The target is ribosome hibernation promoting factor from Desulfurobacteriaceae.

Target sequence: MAQLKLNLIGHGIDLTGAIKQTLEEKFKRLEKYLGDDERREVFADVIVNKEKYRSSVEIIIYNVFDHTLRIKKETDDLYTAVDYVVDAAEKQLRRLKDKVKTASKKEAQRTKRQITLVEEEVVEKPIEIVEVEPELYKPITVEDAVLKLLGSKREFVVFCNAETGNAAVVYKRKDGNIGLIEMPSCR

Starting minibinder sequence: SDEAEILRRRLESIAEYVERNFGPDSPLMQLVSLAFDFLGRADDDDDDGADSAQELINIIKFFIAQQQ

Structure prediction before any mutation:
Amino acid sequence: MAQLKLNLIGHGIDLTGAIKQTLEEKFKRLEKYLGDDERREVFADVIVNKEKYRSSVEIIIYNVFDHTLRIKKETDDLYTAVDYVVDAAEKQLRRLKDKVKTASKKEAQRTKRQITLVEEEVVEKPIEIVEVEPELYKPITVEDAVLKLLGSKREFVVFCNAETGNAAVVYKRKDGNIGLIEMPSCR
Amino acid sequence: SDEAEILRRRLESIAEYVERNFGPDSPLMQLVSLAFDFLGRADDDDDDGADSAQELINIIKFFIAQQQ
Repeated sequence: MAQLKLNLIGHGIDLTGAIKQTLEEKFKRLEKYLGDDERREVFADVIVNKEKYRSSVEIIIYNVFDHTLRIKKETDDLYTAVDYVVDAAEKQLRRLKDKVKTASKKEAQRTKRQITLVEEEVVEKPIEIVEVEPELYKPITVEDAVLKLLGSKREFVVFCNAETGNAAVVYKRKDGNIGLIEMPSCR
Repeated sequence: SDEAEILRRRLESIAEYVERNFGPDSPLMQLVSLAFDFLGRADDDDDDGADSAQELINIIKFFIAQQQ
């Protein structure tokens, strides 16, 4: 695996040893998506900006799969922003690696599979990535969302409520009735 | 199990964040409560509860980011 070299930059926060260690551990997980050349060093800048009510985390990964990848997330919690950036970076790195792999051979696929396979069968269900945006972009009524819920094995349904313009969740309550949680705007 | 405990710790961290930044009566806090309910079902040998909790955690994170 290529080595990820992080340069950590803090604004409005002192990056203490504990914070640096946490950031390095979280971003080190990206190394498995940077390619198989273990002599290659991939440089990235991680920029943390912490204000009283807002934290932002940005990563810039240079020269990976012929791109420079820049991802920035902003929340009120530093480590939530870090998790969002790591998840987004992983997704984009896999997408870019797959583009390169379209031209590459089966050998790269075999090597990746061997590296990621657990020797013992661990009952780990694949984490399903919930594609929330498609349901939020095409509003449906609460009635339609309930039909989706009852017609599937899902525990809840996330949707944009066509009647209110709000994002919403329907779920089965313990008393057998349907619960509805509405959030602000679908956008 | 170890996986359910990891999810519980994540959810507790998210709950603290949501309460602090959006309030204990916010819709996001209601979603957090629902995720705890799903995680409680995992204690009854229902693996679907843990999967539902993880899925809802990801959705909560998405809405946190969207509302900022």

All structures and binding outcomes here are computed predictions, not measurements.

The candidate with Y17L+L28V is a weaker predicted hit than the starting design, which remains the incumbent. Binder Y17, in helix 1, has no steady contact, and leucine there only grazes target F43. Binder residue 28 brushes target M183 either way. The binder shifts, but these marginal contacts do not explain the loss.

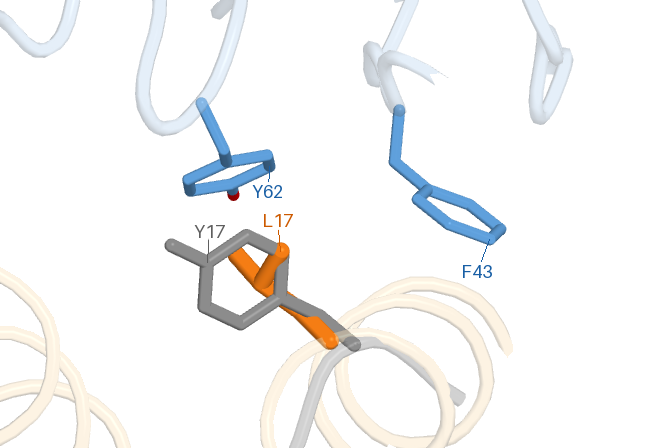
Y17L near target F43 and Y62, with the old binder overlaid on the new pose: old side chain gray, new orange, target residues blue. Throughout, dashed lines are the polar contacts of just the one model drawn; a bond that most other predictions lack is treated as absent in the text.

Relative to the incumbent, D47E+F62Y seems to leave predicted complex formation unaffected and is not kept. Binder residue 47 has no steady partner in either form. In helix 3, Y62 retains phenylalanine's contact with target E133 but loses target V132, while binder Q66 loses its hydrogen bond to the target R187 backbone, apparently at little cost.

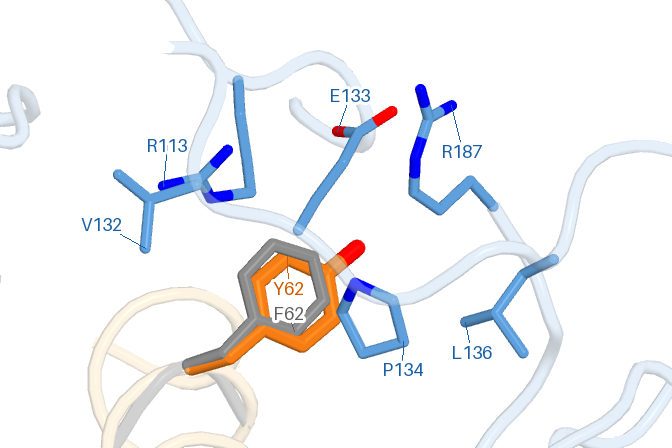
F62Y with target V132, E133, P134 and R187.

E55D+I59G renders the binder far less sticky toward the target in the model, with no reliable placement. Both original helix 3 residues rest against target F156, and binder I59 also meets target V132 and V158. Glycine removes that hydrophobic cover and may loosen the helix, although the shorter acid at 55 could contribute.

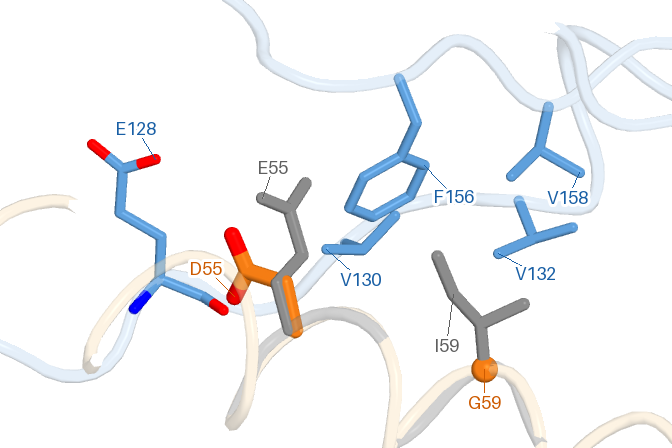
E55D+I59G overlaid on the earlier pose, with target V132, F156 and V158.

For Y17N+D37L, the model expects binding to fall. Binder residue 17 still lacks a steady partner, while leucine ends the faint contact of helix 2's D37 with target K174. The binder moves, and its F62 leaves target E133. Removing an acid near a lysine is a plausible cause.

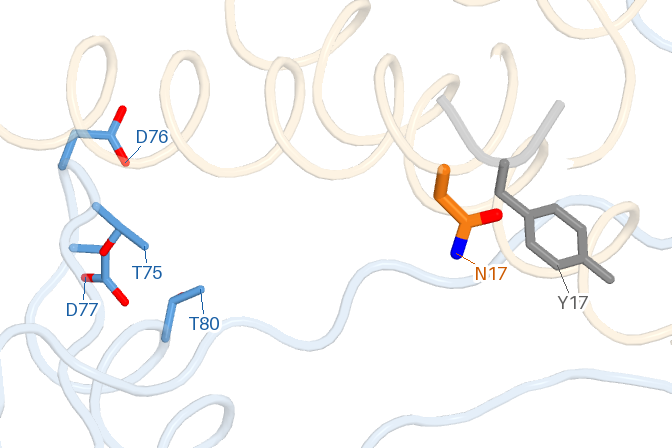
Y17N with target T75, D76, D77 and T80.

With F38Y+G49M in place, predicted binding rises, and this candidate becomes the incumbent. In helix 2, tyrosine preserves the aromatic contact with target E155 and F156. In helix 3, methionine reaches target E155, where glycine offered no side chain. The binder resettles, its D37 forming a salt bridge with target K174 and its F62 meeting target P134. Either substitution could be responsible.

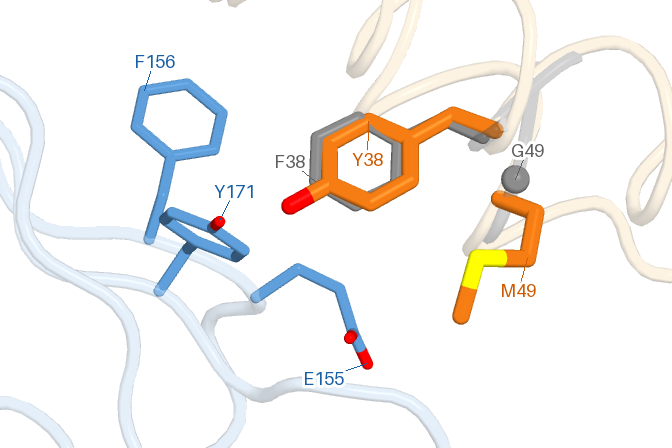
F38Y+G49M with target E155, F156 and Y171.

The candidate with L7V+I59D+F63H is a far weaker predicted hit than the incumbent and finds no dependable binding mode. Binder L7 has no steady contact to lose, but I59 covers target P134 and V158, and binder F63 covers target V158, A167 and M183. Placing a charge and a polar ring against this nonpolar patch is probably costly.

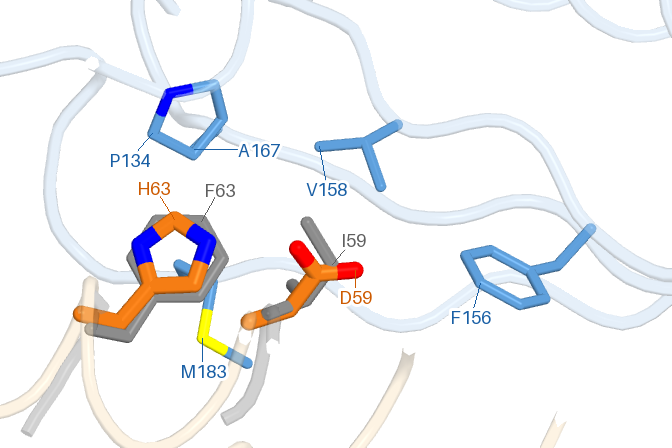
I59D+F63H overlaid on the earlier pose, with target P134, V158, A167 and M183.

Relative to the incumbent, R9G+N58D+K61A seems to favor complex formation in the model, and all three carry forward. Binder residue 58 trades a hydrogen bond to target Y62 for one to target N7 and lies against target I9. Alanine at 61 gives up lysine's salt bridge to target D45 but still touches that residue, while binder G9 skims target F43. Smaller side chains may let helix 1 approach: binder R10 now meets target F43, and binder S13 and I14 meet target Y62.

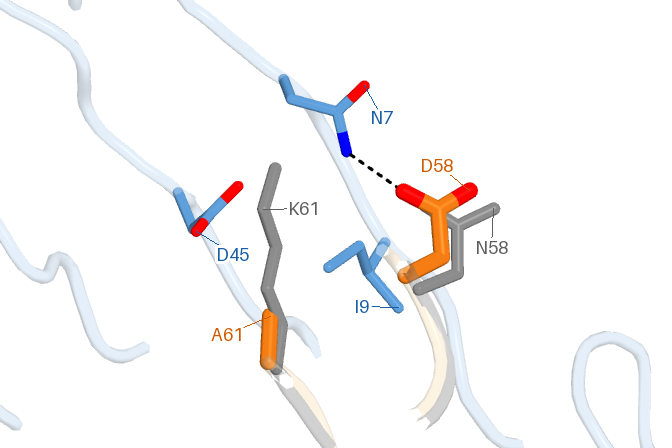
N58D+K61A with target N7, I9 and D45.

R41K+Q68E makes the modelled binder about as sticky as before, so the incumbent stands. Binder residue 41 loses its salt bridge to target E155 and only brushes target K174, which loses its own bridge to binder D37. The binder's terminal E68 grazes target K72. These salt bridges appear dispensable here.

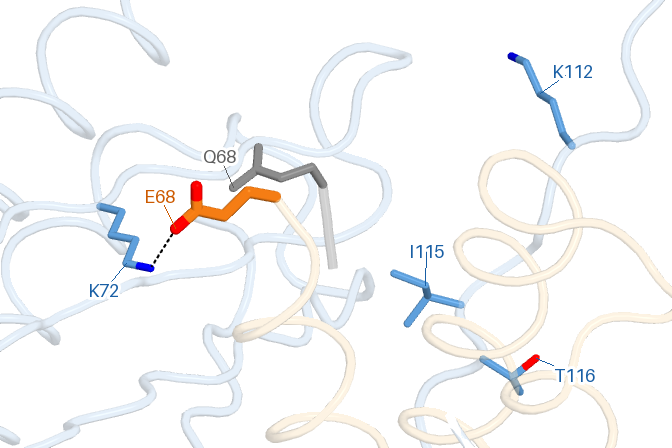
Q68E with target K72, K112, I115 and T116.

For L31Y+I64W, the model expects binding to fall sharply, and no convincing complex emerges. In the incumbent, helix 2's L31 nestles among target V169, I181 and M183, while binder I64 hydrogen-bonds through its backbone to target R70. Large aromatic rings may overcrowd either site.

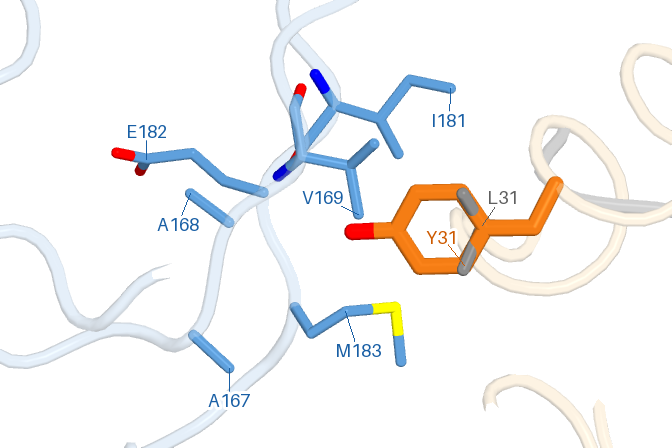
L31Y overlaid on the earlier pose, with target V169, I181 and M183.

With I14M+A61V+A65P in place, predicted binding falls steeply. Binder I14, A61 and A65 sit against target Y62, D45 and I47, respectively, whereas their replacements make only glancing contacts. The binder shifts, its S13 and Y17 leave target Y62, and the latter loses a hydrogen bond to target R70. Proline may distort the end of helix 3, though its effect is not isolated.

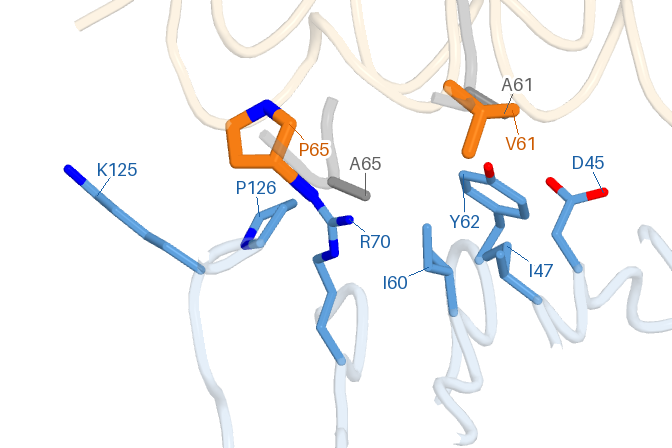
A61V+A65P with target D45, I47, I60, Y62 and R70.

The candidate with E55F+F62L is a predicted hit comparable to the incumbent and is set aside. Phenylalanine at 55 forfeits the salt bridge to target R154 but stays against target F156. Leucine at 62 preserves contact with target H11. Covering these rings may matter more than the exact side chain used.

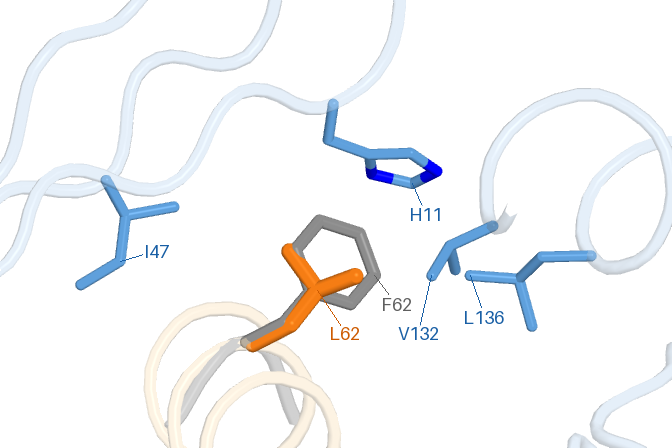
F62L with target H11, I47, V132 and L136.

Relative to the incumbent, P27F+R41N seems to strongly disfavor predicted complex formation. In helix 2, phenylalanine adds target A167 and I181 to proline's partners, target E182 and M183. Binder residue 41 swaps its salt bridge with target E155 for a hydrogen bond to target K174. However, the binder moves, and its L28 and L31 leave target M183. Since losing the same bridge is tolerated with R41K, a wedging ring is the likelier cause.

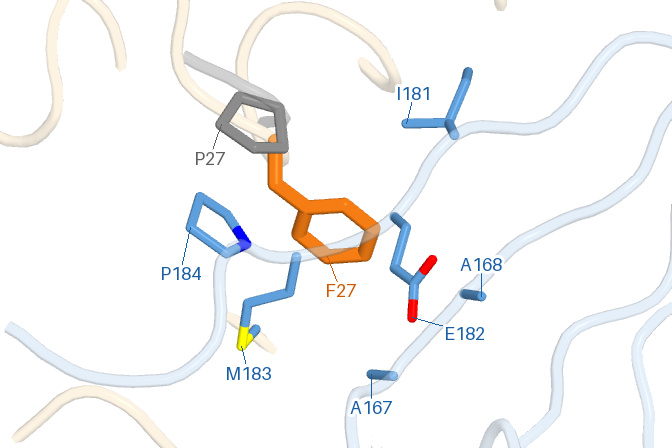
P27F with target A167, I181, E182 and M183.

L31A+D58Y+Q66R leaves the binder much less sticky in the prediction. Alanine at 31 scarcely reaches the hydrophobic patch that leucine fills. Binder residue 58 abandons target N7 and I9 for target V130 and V132, and binder R10 and S13 lose contacts as the complex rearranges. Binder R66 adds a hydrogen bond to the target C186 backbone, evidently without compensating.

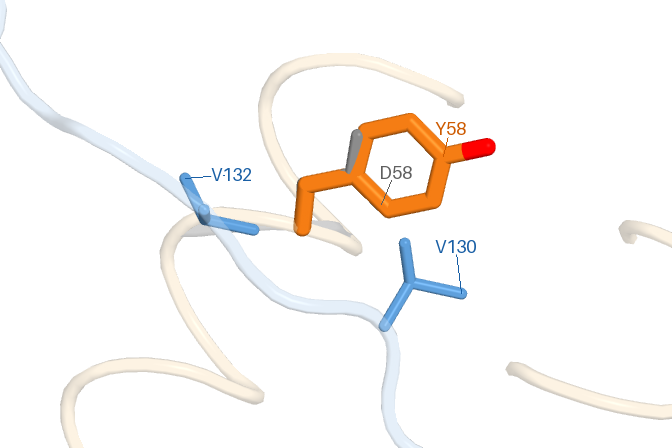
D58Y with target V130 and V132.

For D2E+I59T, the model expects binding to rise, making this candidate the incumbent. Binder residue 2 has no steady contact either way. Threonine at 59 releases target F156 but keeps target V158, and binder F62 gains target I47, L136 and Y137. A smaller side chain that remains β-branched may help helix 3 settle, although D2E cannot be excluded.

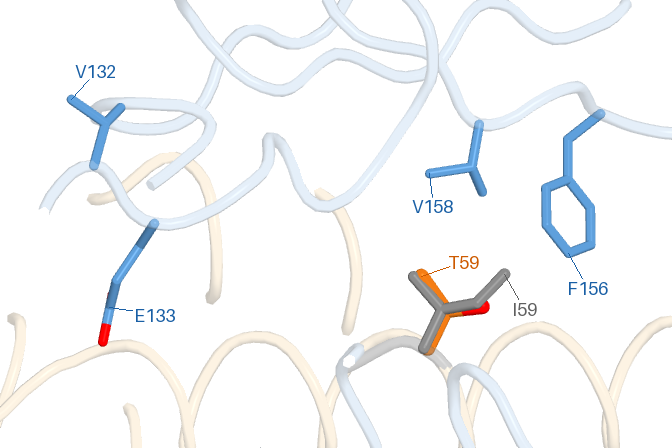
I59T with target V132, E133, F156 and V158.

With I14L+D37N in place, predicted binding falls. Leucine at 14 loses isoleucine's contact with target Y62, and neutral asparagine at 37 loses the salt bridge to target K174. Hydrogen bonds to target N7 and R70 from binder Q54 and Q67 also disappear. Because that bridge is expendable in R41K+Q68E, side-chain shape at 14 may matter more.

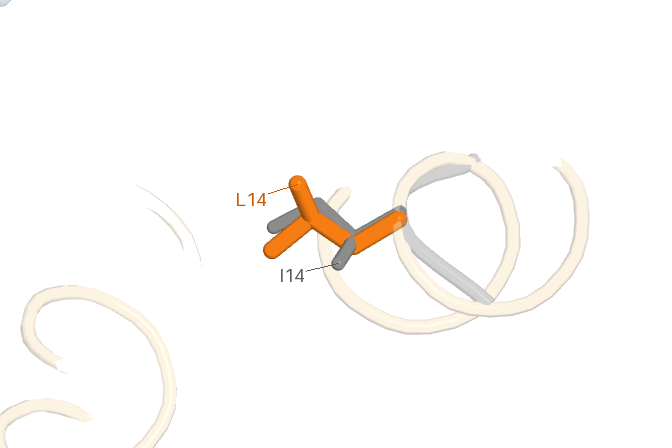
I14L, with the old binder overlaid on the new pose and no target residue close enough to draw.

The candidate with L34Y+T59N+A61V is a weaker predicted hit than the incumbent. Binder N59 still touches target V158, and binder V61 adds target I9 and I47 to alanine's contact with target D45. Binder Y34 keeps target Y171 and gains target F156 and a hydrogen bond to the target E155 backbone, the very interactions that binder Y38 loses. The tyrosines may compete, though the other substitutions could also contribute.

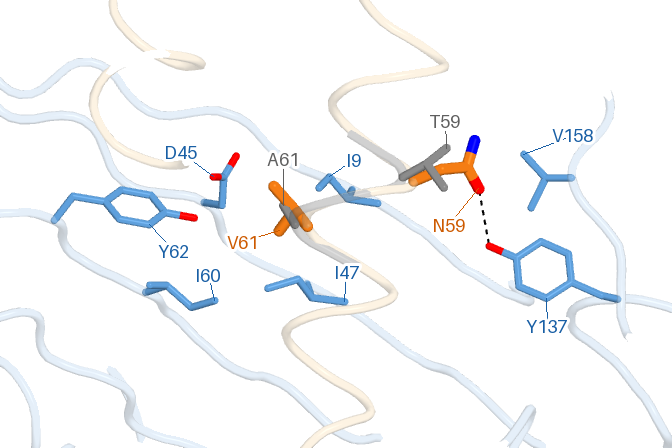
T59N+A61V with target I9, D45, I47 and V158.

The best design overall carries D2E+R9G+F38Y+G49M+N58D+I59T+K61A. It has a confidently modelled interface and is predicted to bind far better than the starting design.

Final sequence: SEEAEILRGRLESIAEYVERNFGPDSPLMQLVSLAFDYLGRADDDDDDMADSAQELIDTIAFFIAQQQ

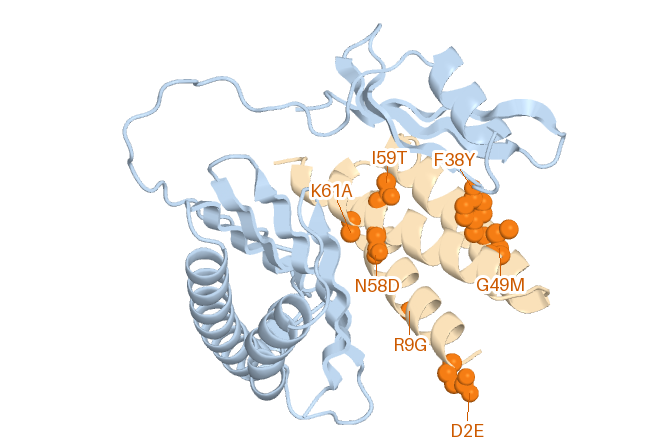
The final complex, with the target pale blue, the binder pale orange and side chains that differ from the start as orange spheres.

The predictions favor a binder whose helices 2 and 3 cover the target's hydrophobic strand residues F156, V158, V169, Y171, I181 and M183. On the binder, this means compact P27, leucines at 31, 34 and 56, a β-branched residue at 59 and phenylalanine at 63, with Y38 and M49 against target E155. On the target's other strand surface, they favor binder I14 and Y17 against target Y62, binder D58 hydrogen-bonded to target N7, and alanines at 61 and 65 against target D45 and I47. Binder positions 55 and 62 appear to accept other sizeable side chains, and several salt bridges seem optional.

The predicted losses all involve combined substitutions, so the warnings are inferences: avoid bulk at binder positions 27, 61 and 64, large size changes at 31, a second tyrosine beside Y38, glycine or charge at 59, and proline in helix 3. New contacts seem to offer little when they displace the ones that seat the helices.